# Designing an antibody Fv against a DUF1768 domain-containing protein

Target sequence: MKVIHFYSENADYGCFSNFSLHPIVIDGVTYPTTEHYFQAQKFIDKKIIKKVINTKKPIDAAKLGRNRDFPLRKGWESMKDEVMLKAIRAKVAQHSEVKEMLLTTENAILVEHTENDHYWGDGGDGSGKNRLGKILMKVRDEWNSK

Starting VH and VL, each numbered sequentially: VH: QVQLQESGPGLVKPSETLSLTCTVSGFTVSKYLLHWVRQAPGKGLEWLGVIDYGGSAYYNTPFTSRLTISVDTSKNQFSLKLSSVTAADTAVYYCARFHPVLEDHWGQGTLVTVSS VL: EIVLTQSPDFQSVTPKEKVTITCRASQSVHESLHWYQQKPDQSPKLLIKHASELASGIPSRFSGSGSGTDFTLTINSLEAEDAATYYCQQRFISLVTFGQGTKLEIK

A model of the two together, with the target as the first chain:
């Protein structure tokens, strides 16, 4: 079973990164990256949401999403996987080059390789939950079943 | 068929800016990661940098202060500018598309000589 | 920065012999290690991708092996047209680097 590691948007498989500049449209709203969408969904206050969407770089959206002064959407931790899934579905559907990259991985295990994230990534040593990789594989399976 | 072709002056004076353009066909510049690599005469390959889908560029560390990579989507081109050149910047310059699944493609290379 | 160190720098070889070239990475690149061939006055040509996958149109006498930090390019029965310089390249996670090159000459 082949394993594919990805992380930086500027390297091989970089289009799998939430930081890659692949705008998505969801419910009539354009988000510059899947990271912007994900971080914006943490909040219900429209002013905070617009502030996140208007950041130029995805890292700045992530910083706003970690800002303790902004109240989180109730139940965020139970929602976050479905929010990410919706973002990735939109990205793959709306960007043919991302879909092509994803489908050509066939049945490989996709791993976000980073020491900095044990939930979305592998924790660097394989101990992480790799939820982003699993969501990418789920979306790949959805397209293959069509 | 995928093709990349470098163009620009073959001779640049010291302290001036080296400027090259890569024209591509068979794909759209904004959909792929695109690279510049150089090779000094008789030496090995040296990676210079990459430009991503959104036009953000990432540079090899020694070049961060002198190198600019940019894209012109209306012309399906991407470009390299290297400022304050010296004789050490004399090299064949390649543009390239590296891809983990699709085949890699290189331009044919263009020699740039830095001389008075 | 991930440094790739090739060995040997130069080798003079007889046709039909088996040739091995090694590439050592300063830290693990898993399988994200690729091999290029470059003939004089030509652009580099991809031979092996992802450590062991033969690139399209490349003769089966070329093979690659390894993972992590230690990689080998093998030419099982050298032909005259294989005289060239060979480079390893990594594209793991970020930043691209190349090995210093291995020049093969035919005796």
């Amino acid at each position: 079973m082949k394993v594919i590691h990805f992380y930086s948007e500027n390297a091989d498989y970089g289009c799998f990164s939430n930081f890659s500049l692949h705008p998505i449209v969801i419910d009539g709203v354009t988000y510059p990256t899947t990271e912007h969408y994900f971080q914006a969904q943490k909040f219900i206050d429209k002013k905070i949401i617009k502030k996140v969407i208007n950041t130029k770089k995805p890292i700045d959206a992530a910083k706003l999403g970690r800002n303790r002064d902004f109240p989180l959407r109730k139940g965020w931790e139970s929602m976050k996987d479905e929010v990410m899934l919706k973002a990735i579905r939109a990205k793959v559907a709306q960007h043919s080059e991302v879909k092509e990259m994803l489908l050509t991985t066939e049945n490989a295990i996709l791993v976000e390789h980073t020491e900095n994230d044990h939930y979305w990534g592998d924790g660097g040593d394989g101990s992480g939950k790799n939820r982003l990789g699993k969501i990418l594989m789920k979306v790949r399976d959805e397209w293959n079943s069509k | 068929q995928v093709q990349l072709q470098e163009s620009g002056p073959g001779l640049v004076k010291p302290s001036e800016t080296l400027s090259l353009t890569c024209t591509v066909s068979g794909f759209t510049v904004s959909k792929y990661l695109l690279h510049w690599v150089r090779q000094a005469p008789g030496k090995g390959l040296e990676w210079l940098g990459v430009i991503d889908y959104g036009g953000s560029a990432y540079y090899n560390t020694p070049f961060t202060s002198r190198l600019t990579i940019s894209v012109d989507t209306s012309k399906n081109q991407f470009s390299l500018k290297l400022s304050s050149v010296t004789a050490a910047d004399t090299a064949v310059y390649y543009c390239a598309r590296f891809h983990p699944v699709l085949e890699d493609h290189w331009g044919q290379g263009t020699l740039v000589t830095v001389s008075s | 920065e991930i440094v790739l160190t090739q060995s040997p720098d130069f080798q003079s070889v007889t046709p039909k012999e088996k040739v091995t070239i090694t590439c050592r990475a300063s830290q693990s690149v898993h399988e994200s290690l690729h091999w290029y061939q470059q003939k004089p006055d030509q652009s580099p040509k991809l031979l092996i991708k992802h450590a062991s996958e033969l690139a399209s149109g490349i003769p089966s006498r070329f093979s690659g092996s390894g993972s992590g930090t230690d990689f080998t390019l093998t030419i099982n029965s050298l032909e005259a047209e294989d005289a060239a310089t060979y480079y390893c390249q990594q594209r793991f996670i970020s930043l691209v680097t190349f090995g210093q090159g291995t020049k093969l000459e035919i005796k």

All structures here are computed models, and all binding outcomes are predictions rather than measurements.

## CDR-L3 and CDR-H3

Problem 1. Is binding predicted to be tighter or looser after VL I93S?

Solution. Looser, in the prediction. In CDR-L3, the isoleucine rests against target F6, Y7 and H113, whereas serine only grazes target S8 and A11. VL S32, H34 and R91 gain hydrogen bonds to target D12, but these apparently do not repay the lost aromatic contacts. The starting design remains the template, the best design so far and the basis for the next step.

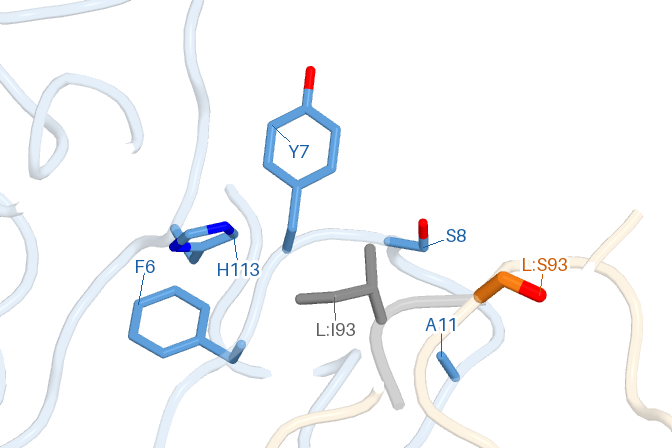
VL I93S, with the old side chain in gray, the new one in orange, and target F6, Y7, S8, A11 and H113 in blue. Throughout, dashed lines are the polar contacts of just the one model drawn; a bond that most other predictions lack is treated as absent in the text.

Problem 2. Is it true that VH P100V would leave binding unaffected?

Solution. No, predicted binding drops sharply. This CDR-H3 proline nestles against target D12, Y13 and M101, and with valine the antibody cannot be placed reliably. Valine is also small and nonpolar, so its branching next to the backbone may be the difficulty.

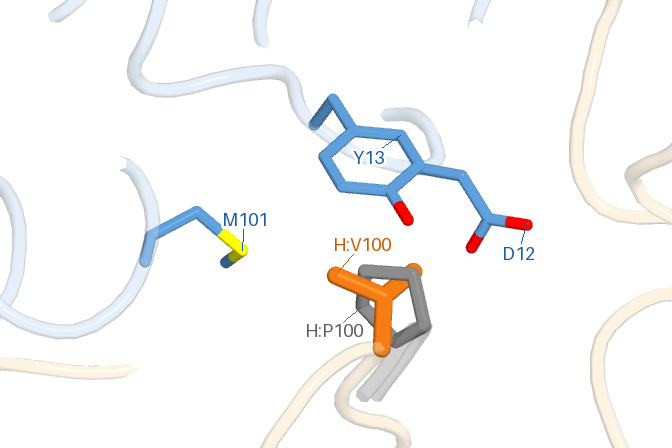
VH P100V beside target D12, Y13 and M101.

Problem 3. How is binding affected by VL F92N, I93S and S94N together?

Solution. Very negatively, according to the prediction. VL F92 lies against target H5 and H113, VL I93 meets target F6, Y7 and H113, and VL S94 only skims the surface. The variant has no dependable bound arrangement. Making neighboring hydrophobic residues polar probably dismantles a useful patch, though the mutations' shares cannot be separated.

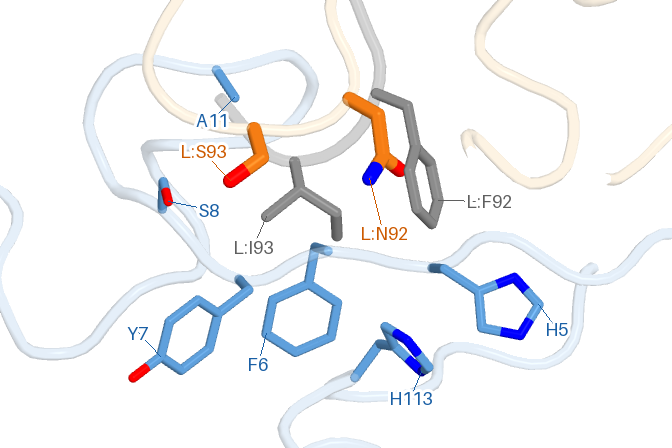
VL I93S and F92N with target H5, F6, Y7, S8, A11 and H113.

Problem 4. Is the VH P100Y variant predicted to be the better binder?

Solution. No, it is predicted to be far worse. No convincing complex emerges, so the tyrosine's contacts are unknown. Its large, rigid ring may fit poorly where proline meets target D12, Y13 and M101.

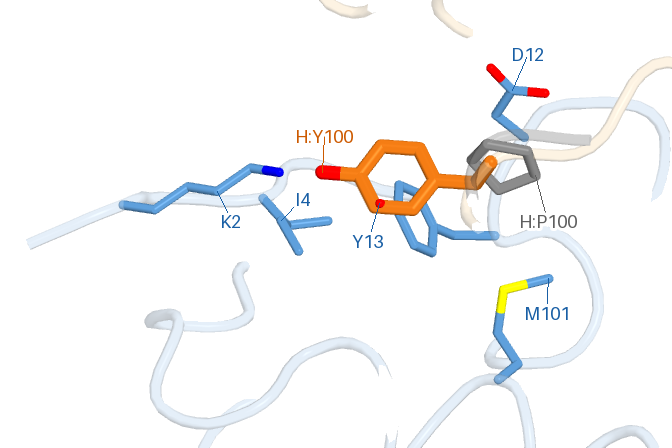
VH P100Y laid onto the template's pose, near target K2, I4, D12, Y13 and M101.

## CDR-H1, CDR-H2 and neighboring loops

Problem 5. Before VH G54Y goes on the order sheet, is it expected to hurt binding?

Solution. Yes, predicted binding suffers badly. The CDR-H2 glycine just brushes target L21, and the tyrosine variant finds no reliable placement. There may be too little room for a ring, or the loop may need glycine's backbone freedom.

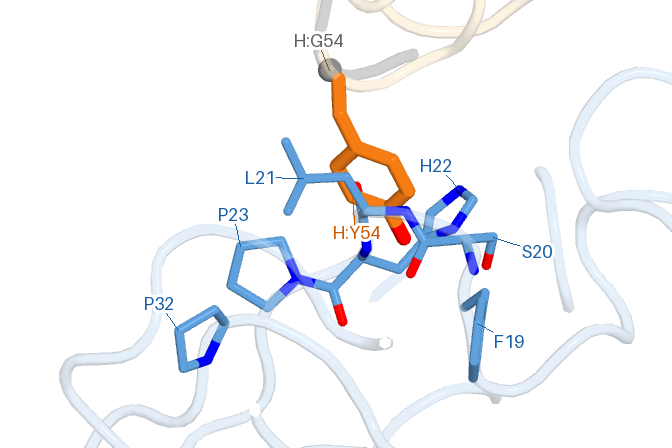
VH G54Y laid onto the template's pose, near target F19, S20, L21, H22, P23 and P32.

Problem 6. Tighter or looser binding after VH L33H?

Solution. Much looser, as modeled. The CDR-H1 leucine sits against target N10 and A11, while the histidine variant's position on the target is uncertain. A flat, polar ring is plausibly a poor substitute for leucine's nonpolar surface. The template is still the starting design.

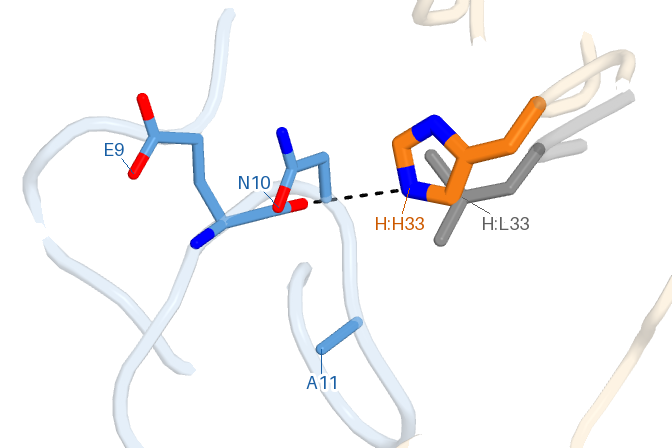
VH L33H with target E9, N10 and A11.

Problem 7. Would VH A57G and E103Q together leave binding unaffected?

Solution. No, predicted binding rises, and both mutations enter the template. Neither position, in CDR-H2 and CDR-H3 respectively, contacts the target steadily before or after. VL I93 gains contact with target H5, but that hardly explains the result. Altered loop flexibility or the removal of a negative charge could contribute.

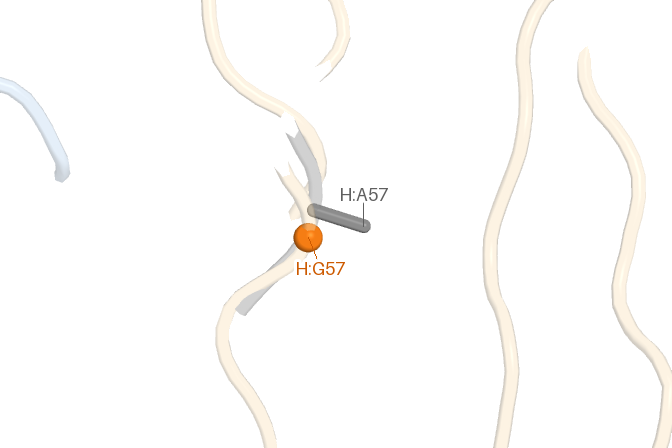
VH A57G, with no target residue close enough to draw.

Problem 8. How is binding affected by VH D52S combined with VL I93S and L95Q?

Solution. Positively, in the prediction, and all three are carried forward. In CDR-H2, VH D52 holds a negative charge near target E9. Serine removes that likely repulsion and hydrogen-bonds to target N10, although VH Y58 loses its bond to target E9.

VL I93S gives up contacts with target H5, F6, Y7 and H113 and hydrogen bonds to target S8, leaving a light touch on target A11. VL L95Q loses a faint contact with target N10. Meanwhile VL H30 reaches target H113, and VL E31 meets target I4 and bonds to the backbone of target H5. Since VL I93S alone fares worse in step 1, charge relief is an attractive explanation, but no step isolates it.

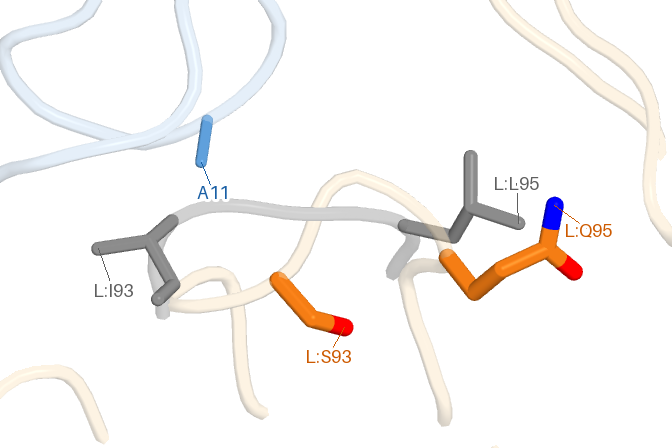
VL I93S and L95Q near target A11, with the old binder laid onto the new pose.

Problem 9. Is the VH D104S variant predicted to be the better binder?

Solution. Yes, it is predicted better and becomes the template. Neither residue at this CDR-H3 position touches the target steadily, and VH L102 loses contact with target E100, so contacts do not explain the gain. Shedding negative charge may suit a site as acidic as this one.

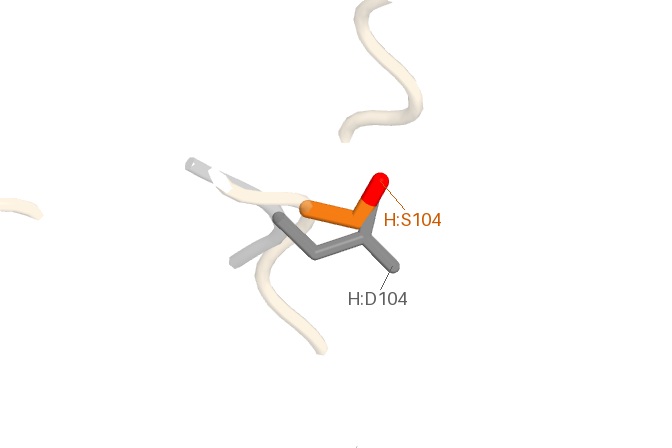
VH D104S, with no target residue near enough to show.

## Around target D12, H22 and M101

Problem 10. Before ordering VL R91K, should we expect it to hurt binding?

Solution. Yes, predicted binding suffers, so arginine stays in CDR-L3. Both residues lie against target D12, form a salt bridge with it and share a backbone hydrogen bond with it. The contacts therefore leave the loss unexplained, though arginine's broad, flat charged group may pair better with the carboxylate.

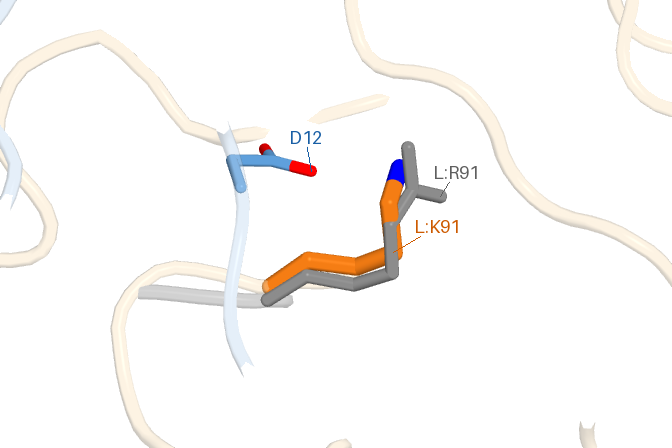
VL R91K beside target D12.

Problem 11. Does VH Y53Q make binding tighter or looser?

Solution. Far looser, by prediction. The CDR-H2 tyrosine spans target C15, S20 and H22, while glutamine keeps only the last of these. The hydrogen bond from VH S52 to target N10 also disappears, suggesting that the ring both covers this patch and steadies its own loop.

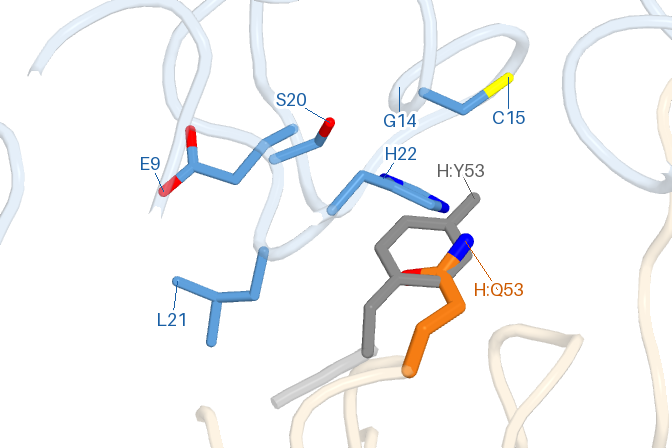
VH Y53Q with target E9, G14, C15, S20, L21 and H22.

Problem 12. Is it true that VH H99S would leave binding unaffected?

Solution. Yes, predicted binding is essentially unaffected. The CDR-H3 histidine leans on target M101, which serine scarcely reaches. VH V101 gains contact with that methionine and may compensate. The template keeps histidine.

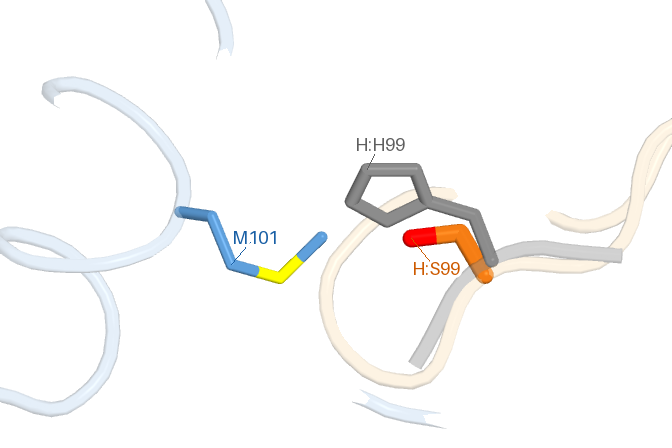
VH H99S beside target M101.

Problem 13. How is binding affected by VH P100M?

Solution. Hardly at all, as predicted, and proline stays. Methionine keeps contact with target D12 and Y13 but loses target M101, while VH V101 trades target Y13 for M101. A flexible, unbranched chain may adapt where valine and tyrosine do not, although steps 2 and 4 use an earlier template.

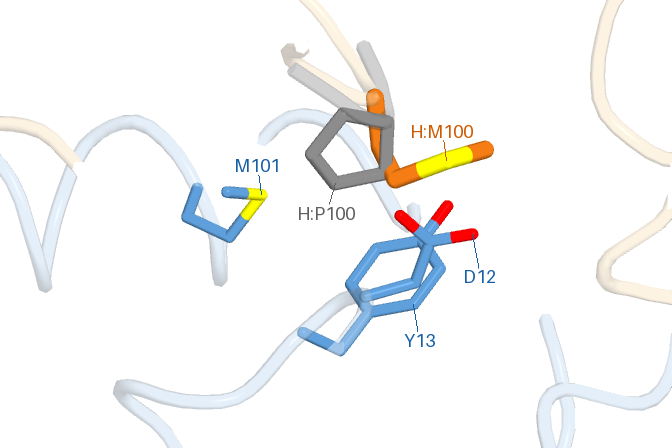
VH P100M with target D12, Y13 and M101.

Problem 14. Is the variant with VH G54S and P100N predicted to bind better?

Solution. No, it is predicted far worse. VH S54 grazes target L21 just as glycine does. VH N100 keeps proline's partners and adds hydrogen bonds to target D12 and the backbone of target Y13, and VL S32 gains contact with target D12. However, VH S52 loses its bond to target N10, and VH V101 leaves target Y13. Burying a polar amide may cost more than its bonds return, but either mutation could be responsible.

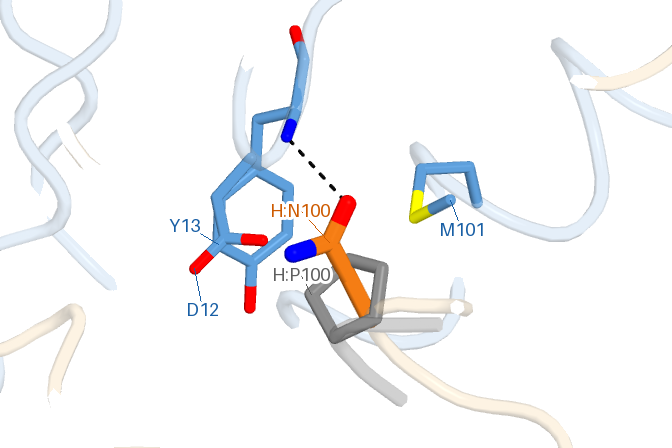
VH P100N with target D12, Y13 and M101.

Problem 15. Before VH Y58T and P100Y are ordered together, are they expected to hurt binding?

Solution. Yes, predicted binding suffers greatly. In CDR-H2, VH Y58T exchanges packing against target N10 for a hydrogen bond to it. VH Y100 retains proline's partners, and VH V101 gains target M101. These contacts do not account for the loss. Step 4 makes VH P100Y the likelier cause, without clearing VH Y58T.

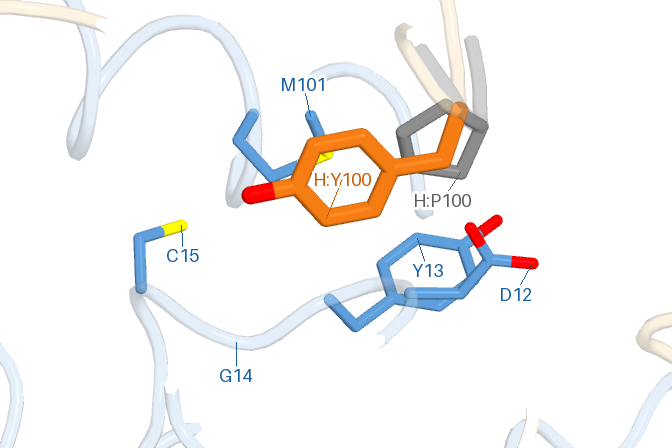
VH P100Y among target D12, Y13, G14, C15 and M101.

## CDR-L1 and CDR-L2

Problem 16. Tighter or looser binding after VL H30N?

Solution. Neither, really, in the prediction. The CDR-L1 histidine contacts target H5 and H113 and hydrogen-bonds to the latter. Asparagine retains only target H5, and VL E31 loses target I4, so the missing contacts seem dispensable here. The template is unchanged.

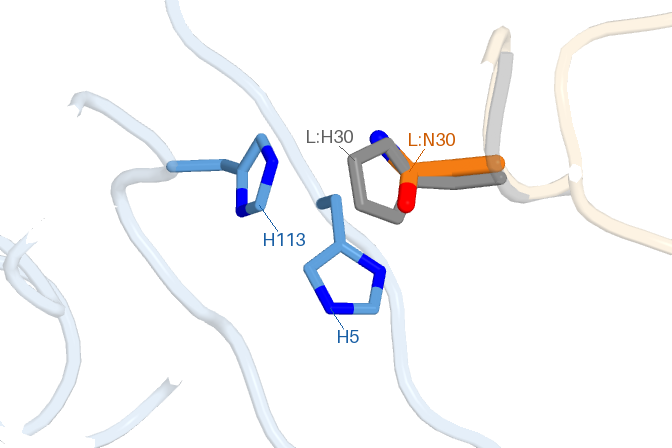
VL H30N with target H5 and H113.

Problem 17. Would VL H50V leave binding unaffected?

Solution. No, predicted binding rises, and the mutation joins the template. The CDR-L2 histidine rests against target Y13, whereas valine has no lasting target contact. VH Y58 also loses contact with target N10. The contacts offer no explanation, though a smaller residue might let nearby loops settle better.

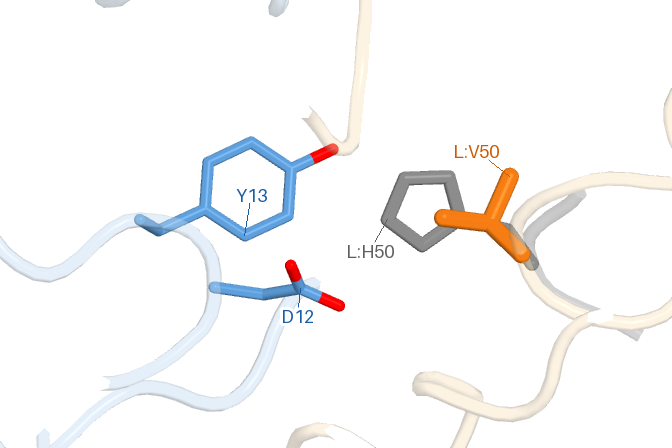
VL H50V near target D12 and Y13.

## The whole interface

The best design carries VH D52S, A57G, E103Q and D104S with VL H50V, I93S and L95Q. It is predicted to bind far better than the start, through a confidently modeled interface.

Final sequences: VH: QVQLQESGPGLVKPSETLSLTCTVSGFTVSKYLLHWVRQAPGKGLEWLGVISYGGSGYYNTPFTSRLTISVDTSKNQFSLKLSSVTAADTAVYYCARFHPVLQSHWGQGTLVTVSS VL: EIVLTQSPDFQSVTPKEKVTITCRASQSVHESLHWYQQKPDQSPKLLIKVASELASGIPSRFSGSGSGTDFTLTINSLEAEDAATYYCQQRFSSQVTFGQGTKLEIK

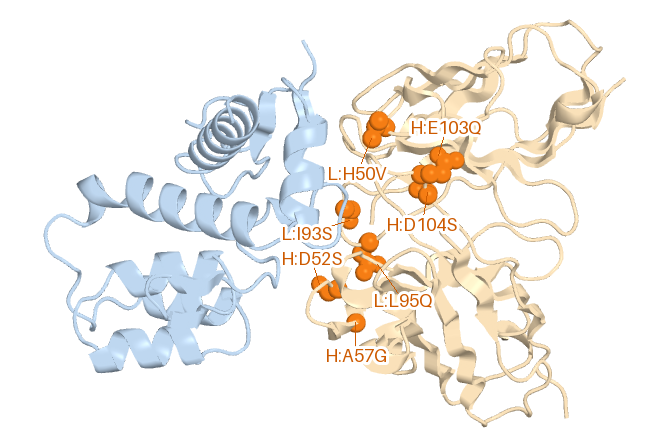
The final complex, with the target in pale blue, the binder in pale orange and the side chains that differ from the start as orange spheres.

At target D12, the predictions favor arginine over lysine at VL 91, alongside hydrogen bonds from VL S32 and H34. Against target D12, Y13 and M101 they favor proline at VH 100, with methionine comparable. They also favor the aromatic VH Y53 across target C15, S20 and H22, and the nonpolar VH L33 against target N10.

Near the target's N terminus, VL F92 supplies a ring against target H5, F6 and H113, VL E31 bonds to target H5, and VL E53 pairs with target K2, though none is tested alone. VH 99 and VL 30 tolerate the smaller polar residues tried.

The favored designs shed acidic side chains at VH 52, 103 and 104, with a small, neutral hydrogen-bonding residue at VH 52. Of these changes, only VH D104S is isolated. Valine is preferred to histidine at VL 50.

The predictions argue against valine or tyrosine at VH 100, tyrosine at VH 54, histidine at VH 33, glutamine at VH 53, the VH G54S and P100N pair, and an entirely polar VL 92–94. Extra hydrogen bonds alone are no assurance of better predicted binding.